The target is a DUF2202 domain-containing protein from Thermococcaceae, possibly one domain of a longer chain. Its site is largely helical, mixing hydrophobic and charged side chains, with a loop alongside.

Target sequence: MDMVLQLIEKYNLTDPVEGKGIGEFSNPEIQALYNQLVARGEESEIEALKVGALIEEIDIKDLEEWLSKVDNEDIKIVFENLMEGSKNHLRAFTKVLANNYGVKYSPQVLSEEEYQSIVGN

The starting binder is a 118-residue nanobody: QVQLQESGGGLVQAGGSLRLSCAASGTTFSRTNMGWYRQAPGKERELVAGIYPADITVYADSVKSRFTISRDNAKNTVYLQMNSLKPEDTAVYYCAAGSLLLLRYDYWGQGTQVTVSS

Computed backbone of the complex, before any changes:
Amino acid sequence: MDMVLQLIEKYNLTDPVEGKGIGEFSNPEIQALYNQLVARGEESEIEALKVGALIEEIDIKDLEEWLSKVDNEDIKIVFENLMEGSKNHLRAFTKVLANNYGVKYSPQVLSEEEYQSIVGN
Amino acid sequence: QVQLQESGGGLVQAGGSLRLSCAASGTTFSRTNMGWYRQAPGKERELVAGIYPADITVYADSVKSRFTISRDNAKNTVYLQMNSLKPEDTAVYYCAAGSLLLLRYDYWGQGTQVTVSS
């Protein structure tokens, strides 16, 4: 599956903008960041996997902060499920990097301790 | 508890260069988003350049190819190299730092004035 399409769908879920197409964002800084990530991921399959892992780290951190602030239990359940999915994707991307390319991913957003608690299990 | 200290602003002739610096303390510098924003009189604050984990950089279209954002993790400092300056670059420039949560900037410097004379 195209990792770029997966990232687009994930960003549309976390920053929904009514009437916007895939990869379109109302915040120009988010749009510029998205465009840079797509460009980097198109350089090679290894870079695409690293971009995927970076996106999942960002999402995990984002969801952790939202969970610390949310009072609504139904919303907490949704965020917890999204966070668990992001952790699974992080494990998958880093496993493919290691097994298929011999590349050890180093966390860019998560602390080393947080990262190892997710991928080391 | 992040503290930001900007420096390097001033008066410069059109076509000239300036280098802004933003020293940061109280954060894991390499793992945060940092940015430069500017605000001219009567205008809204706008993004100039951002630097993110994995050395990802973004630029406003108006400054692309003329400005360069960079960082020195050993000095906990972010730089904005501004070349080929134009009068329309005249503004107060703010350094910002924040979490990656929706590119939120929780900490802002006091700003440094850049004035480009024609």
């Amino acid at each position: 599956m195209d990792m770029v399409l997966q990232l687009i769908e994930k960003y549309n879920l976390t920053d929904p903008v009514e009437g916007k197409g895939i990869g379109e964002f109302s915040n120009p800084e988010i749009q510029a960041l998205y465009n840079q990530l797509v460009a980097r991921g198109e350089e090679s399959e290894i870079e695409a996997l690293k971009v995927g892992a970076l996106i999942e780290e960002i999402d995990i951190k984002d969801l952790e902060e939202w969970l610390s602030k949310v009072d609504n239990e139904d919303i907490k359940i949704v965020f917890e499920n999204l966070m668990e999915g992001s952790k699974n994707h992080l494990r998958a991307f880093t496993k493919v990097l290691a097994n298929n390319y011999g590349v050890k991913y180093s966390p860019q957003v998560l602390s080393e301790e947080e990262y190892q608690s997710i991928v080391g299990n | 508890q992040v503290q930001l200290q900007e420096s390097g602003g001033g008066l410069v002739q059109a076509g000239g260069s300036l280098r802004l610096s933003c020293a940061a303390s109280g954060t894991t510098f390499s793992r945060t988003n940092m940015g430069w924003y500017r605000q001219a009189p009567g205008k809204e604050r706008e993004l100039v350049a951002g630097i993110y984990p994995a050395d990802i950089t973004v630029y406003a279209d108006s400054v692309k190819s003329r400005f360069t954002i960079s960082r020195d993790n050993a000095k906990n400092t972010v730089y904005l190299q501004m070349n080929s300056l134009k009068p329309e670059d005249t503004a107060v420039y703010y350094c910002a730092a924040g979490s990656l949560l929706l590119l939120r900037y929780d900490y802002w410097g006091q700003g440094t004035q850049v004035t480009v004379s024609s």

Numbering runs sequentially along each chain, not by an antibody scheme. All structures and outcomes here come from computational prediction, not measurement. Each variant is compared with the template, the best design so far, and edits are always in the binder.

The first variant, p.Leu100His with p.Leu102Ser, is predicted to weaken binding. In CDR3, Leu100 rests against the target's Ile58, while Leu102 only grazes its Asp62 and Trp66. Losing hydrophobic surface may be the cost, but the variant cannot be placed reliably.

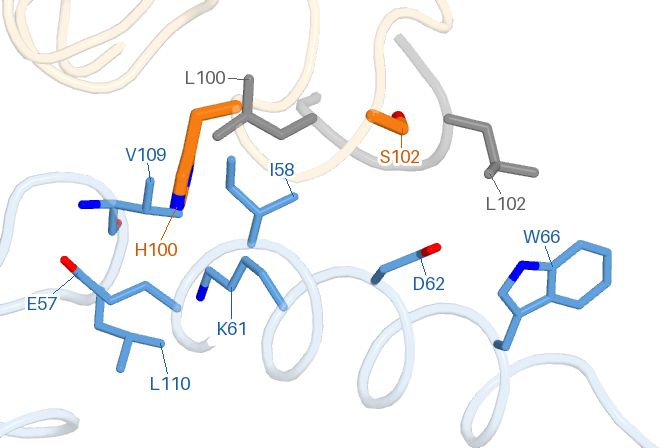
Overlay of p.Leu100His and p.Leu102Ser near target Ile58, Asp62 and Trp66, with old side chains gray, new ones orange and target residues blue. Each close-up shows one of several predicted models, with close polar atoms joined by dashes; only those that persist from model to model count as bonds in the text.

Combining p.Tyr52Val, p.Leu101Tyr and p.Leu103Glu gives much weaker predicted binding, with no dependable pose. In the template, Tyr52 of CDR2 hydrogen-bonds to target Glu29, Leu101 lies against target Asp62 and Glu65, and Leu103 covers target Glu29, Ile30 and Leu33. Valine cannot make that bond, and glutamate would put like charges together.

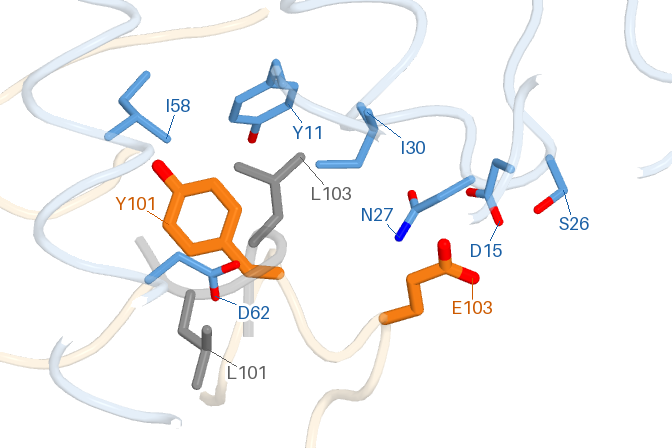
Edits p.Leu101Tyr and p.Leu103Glu near target Ile30, Ile58 and Asp62.

With p.Arg31Leu and p.Asp55Arg, the nanobody is predicted to bind more weakly. Arg31 in CDR1 hydrogen-bonds to the target backbone at Pro107 and Leu110, which a leucine side chain cannot do. Arginine at 55 might also repel the target's nearby Arg40, though the new arrangement is uncertain.

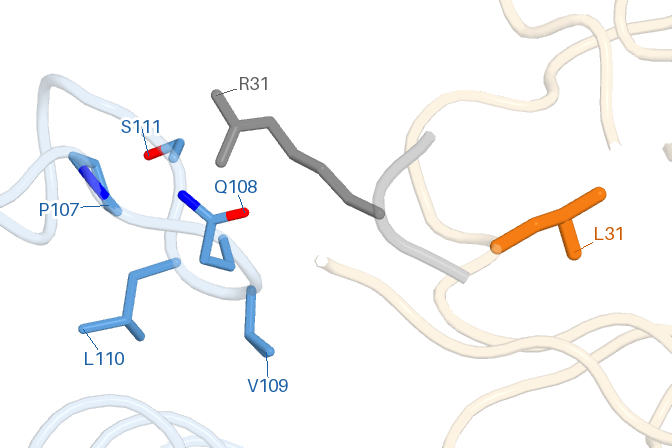
Overlay of p.Arg31Leu beside target Pro107 to Ser111.

The pair p.Val58Tyr and p.Leu101Lys is predicted to weaken binding and yields no trustworthy pose. Val58 sits against target Ala32, where tyrosine may be too bulky. Lysine at 101 looks complementary to the target's Asp62 and Glu65, yet the combination shows no benefit.

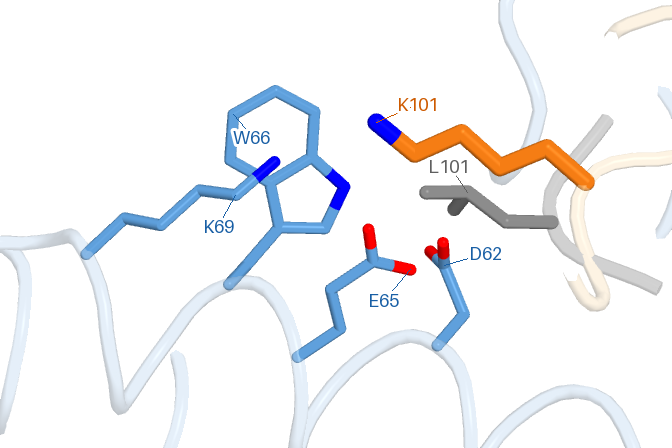
Edit p.Leu101Lys near target Asp62 and Glu65.

Predicted binding weakens with p.Ala54Glu and p.Asp55Tyr. Ala54 touches target Gln108 and hydrogen-bonds through its backbone to target Arg40, which Asp55 hardly reaches. Two larger side chains may crowd this CDR2 turn, but the model is too uncertain to show it.

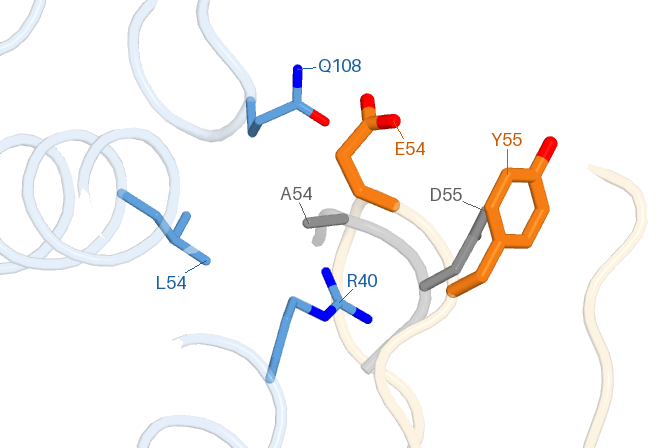
Overlay of p.Ala54Glu and p.Asp55Tyr near target Arg40, Leu54 and Gln108.

Together, p.Ile56Leu, p.Thr57Leu and p.Leu101Phe are predicted to strengthen binding. Residue 56 keeps target Gln36 and Leu37 and trades Arg40 for Leu33, while residue 57 goes from brushing target Gln36 to making a backbone hydrogen bond with it. Phe101 reaches target Tyr11 and Ile58 and bonds through its backbone to Asp62, so the ring plausibly finds hydrophobic surface that leucine missed. The binder's Ala54 also gains target Leu54, although Pro53 loses Gln108. All three edits enter the template.

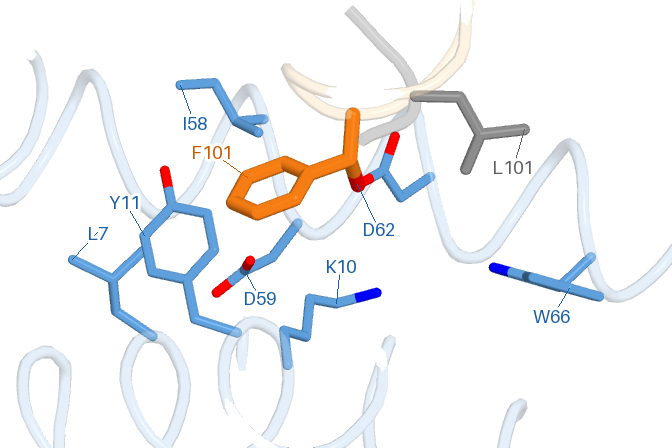
Edit p.Leu101Phe among target Tyr11, Ile58 and Asp62.

The variant with p.Leu57Thr and p.Tyr105Arg is predicted to bind far more weakly, and its placement is unresolved. It restores the threonine that scarcely met target Gln36 and removes the CDR3 tyrosine that hydrogen-bonds to target Glu29. Arginine offers an opposite charge, but perhaps not the geometry.

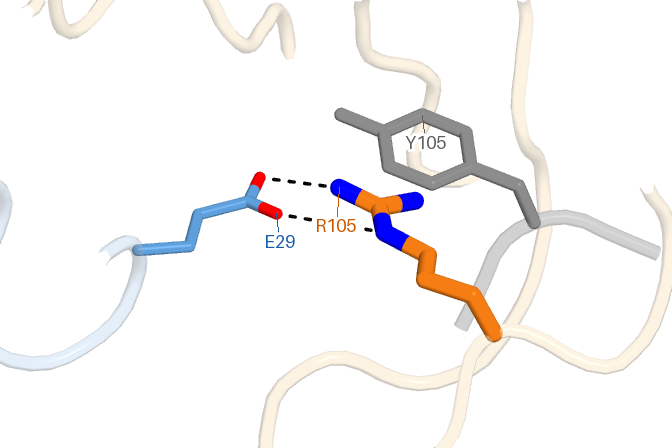
Edit p.Tyr105Arg beside target Glu29.

Introducing p.Arg31Asp and p.Leu57Ile is predicted to weaken binding, leaving no reliable pose. Arg31 now lies along target Val109 to Ser111, bonding to the Val109 backbone, and aspartate is short and lacks its donor groups. A branched isoleucine might also disturb the backbone bond from residue 57 to target Gln36.

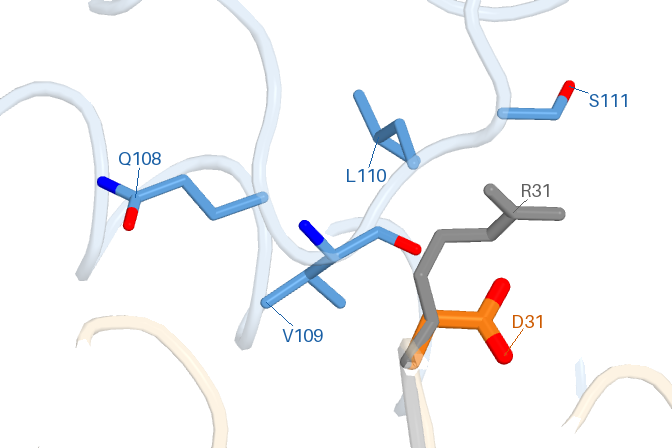
Overlay of p.Arg31Asp beside target Gln108 to Ser111.

For p.Ser30His, p.Leu57Ala and p.Tyr105Thr, predicted binding is much weaker and the pose uncertain. Ser30 only skims target Gln108, whereas Leu57 and Tyr105 hydrogen-bond to target Gln36 and Glu29. Threonine is probably too short to replace the tyrosine, but the edits cannot be separated.

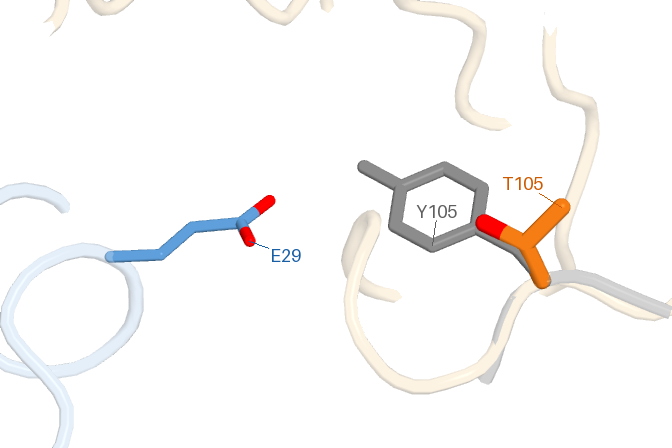
Overlay of p.Tyr105Thr beside target Glu29.

With p.Phe29Val and p.Ser99Asn, the design is predicted to bind more tightly. Residue 29 of CDR1 makes no consistent contact before or after. In CDR3, the longer Asn99 hydrogen-bonds to target Glu65, where serine had no stable partner. That may help, even as Phe101 slips off target Ile58. Both edits are kept.

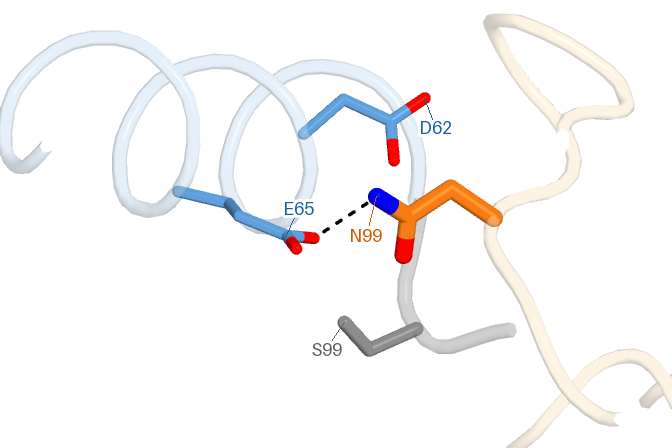
Overlay of p.Ser99Asn near target Asp62 and Glu65.

Adding p.Val58Asn and p.Leu100Thr is predicted to strengthen binding. Asn58 gives up valine's packing on target Ala32 and Leu33, and Thr100 lies against target Glu65 where leucine met Ile58. Phe101 regains Ile58 and Ala54 regains target Gln108, while Asn99 loses its hydrogen bond. The smaller threonine may let its neighbour settle, though the contacts give no clear explanation. This becomes the template.

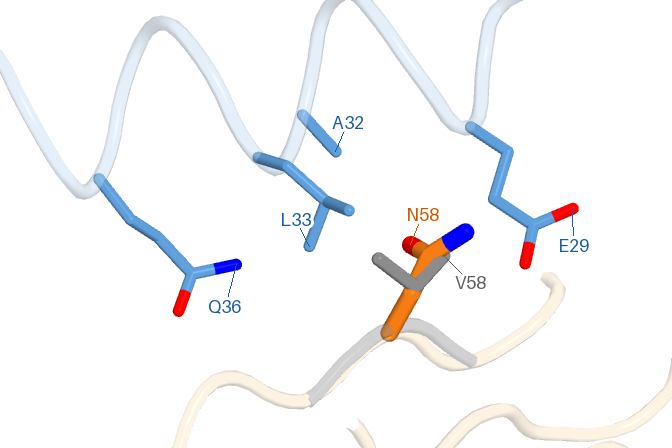
Edit p.Val58Asn near target Glu29, Ala32 and Leu33.

A large loss in predicted binding follows p.Phe101Asp with p.Leu103Lys. Phe101 covers target Leu33 and Ile58 and bonds to Asp62; aspartate merely brushes that like-charged residue. Lys103 retains target Ile30 and picks up Asn27 but leaves Glu29 and Leu33, and Leu102 loses target Trp66. Charges seem poorly suited to this hydrophobic patch.

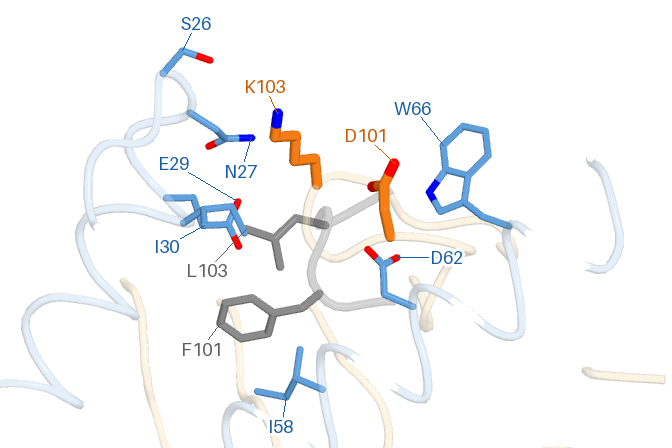
Edits p.Phe101Asp and p.Leu103Lys near target Ile30, Ile58 and Asp62.

The combination of p.Ala54Gly and p.Phe101Leu is predicted to bind more weakly. Glycine keeps the backbone bond to target Arg40 but has no methyl to meet Leu54 and Gln108. Leu101 touches target Tyr11 and Ile58, losing Leu33 and the bond to Asp62, and Thr100 leaves target Glu65. Both smaller residues appear to underfill the site.

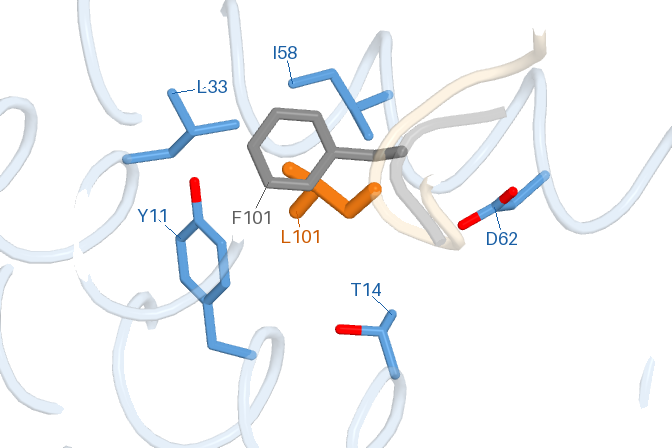
Edit p.Phe101Leu near target Tyr11, Leu33, Ile58 and Asp62.

Together, p.Pro53Ser, p.Arg104Gln and p.Tyr105His are predicted to weaken binding sharply. Ser53 loses proline's packing on target Val109. Gln104 escapes a like charge at target Lys69 but forfeits the salt bridge to Glu65, and His105 no longer hydrogen-bonds to target Glu29. Arg31 also lets go of the target backbone, and a new backbone bond from Leu102 to target Asp62 apparently cannot compensate.

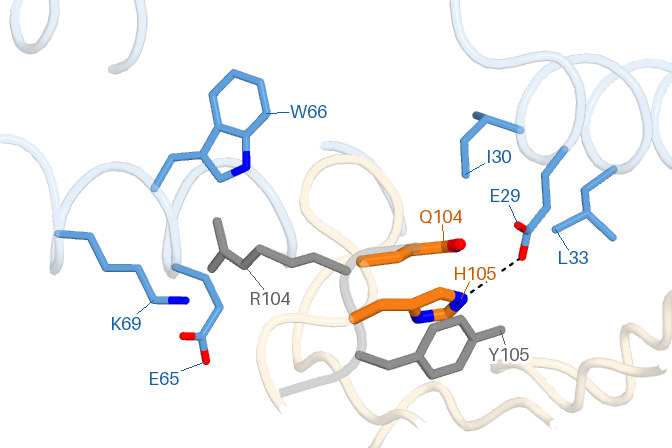
Edits p.Arg104Gln and p.Tyr105His near target Glu29, Glu65 and Lys69.

Restoring starting residues through p.Leu56Ile, p.Thr100Leu and p.Phe101Leu gives far weaker predicted binding. Ile56 keeps target Gln36 and Leu37 and adds Leu33, so the trouble more likely lies in CDR3. There Leu100 has no steady partner, and Leu101 only rests on target Asp62, without the ring's hydrophobic contacts or the backbone bond.

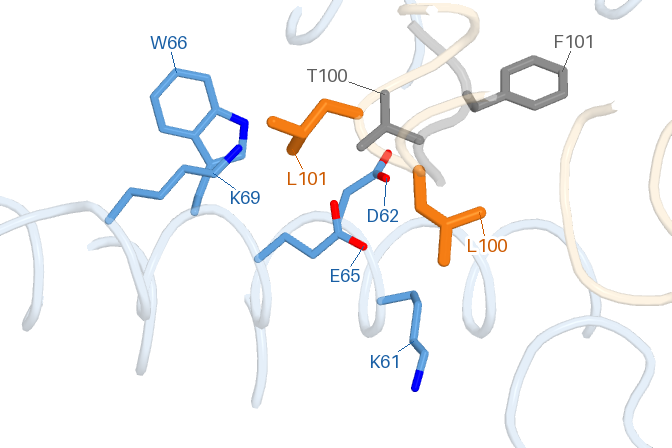
Overlay of p.Thr100Leu and p.Phe101Leu near target Asp62 and Glu65.

Pairing p.Ala54Gly with p.Thr100Leu is predicted to weaken binding. Gly54 again holds target Arg40 but loses Leu54 and Gln108. Leu100 moves from target Glu65 to Ile58 and Val109, and Asn99 recovers its bond to Glu65. The missing methyl is a reasonable suspect, although it is never tested alone.

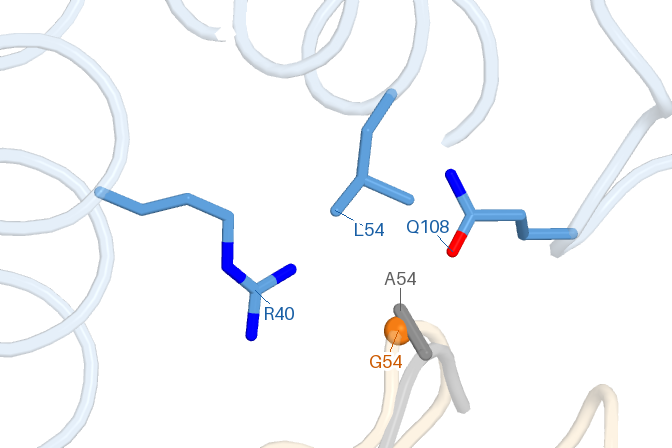
Edit p.Ala54Gly near target Arg40, Leu54 and Gln108.

The best design carries p.Phe29Val, p.Ile56Leu, p.Thr57Leu, p.Val58Asn, p.Ser99Asn, p.Leu100Thr and p.Leu101Phe. It is predicted to bind much more tightly than the starting nanobody, with moderate confidence in the modelled interface.

Final sequence: QVQLQESGGGLVQAGGSLRLSCAASGTTVSRTNMGWYRQAPGKERELVAGIYPADLLNYADSVKSRFTISRDNAKNTVYLQMNSLKPEDTAVYYCAAGNTFLLRYDYWGQGTQVTVSS

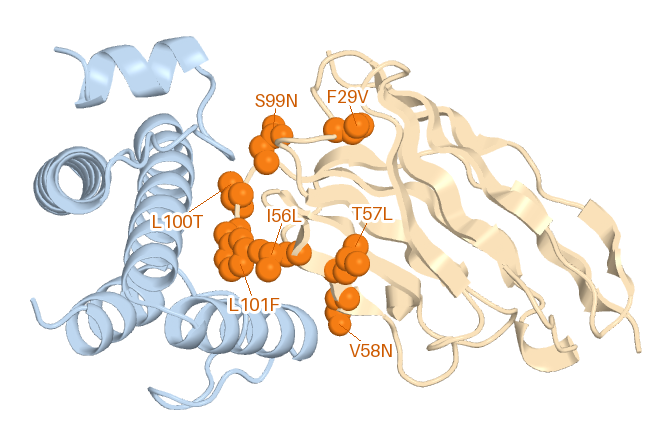
The final complex, with the target pale blue, the binder pale orange and side chains that differ from the start as orange spheres.

Since edits always come in groups, individual preferences remain inferences. The predictions favor hydrophobic CDR3 side chains over the target's Ile30, Leu33 and Ile58, namely Phe101 and Leu103, beside a small polar Thr100. Around the target's acids they favor Tyr52 and Tyr105 as donors to Glu29, and Arg104 opposite Glu65. CDR2 does best with Pro53 on target Val109, a compact Ala54 against target Leu54 and Gln108, an aliphatic residue 56 on target Leu37, and backbone bonds from residues 54 and 57 to target Arg40 and Gln36. The target's loop around Pro107 to Leu110 suits a long donor such as Arg31. The predictions argue against charges at binder positions 101 and 103, glycine or glutamate at 54, and replacing Arg31 or either tyrosine, even where a new charge looks complementary.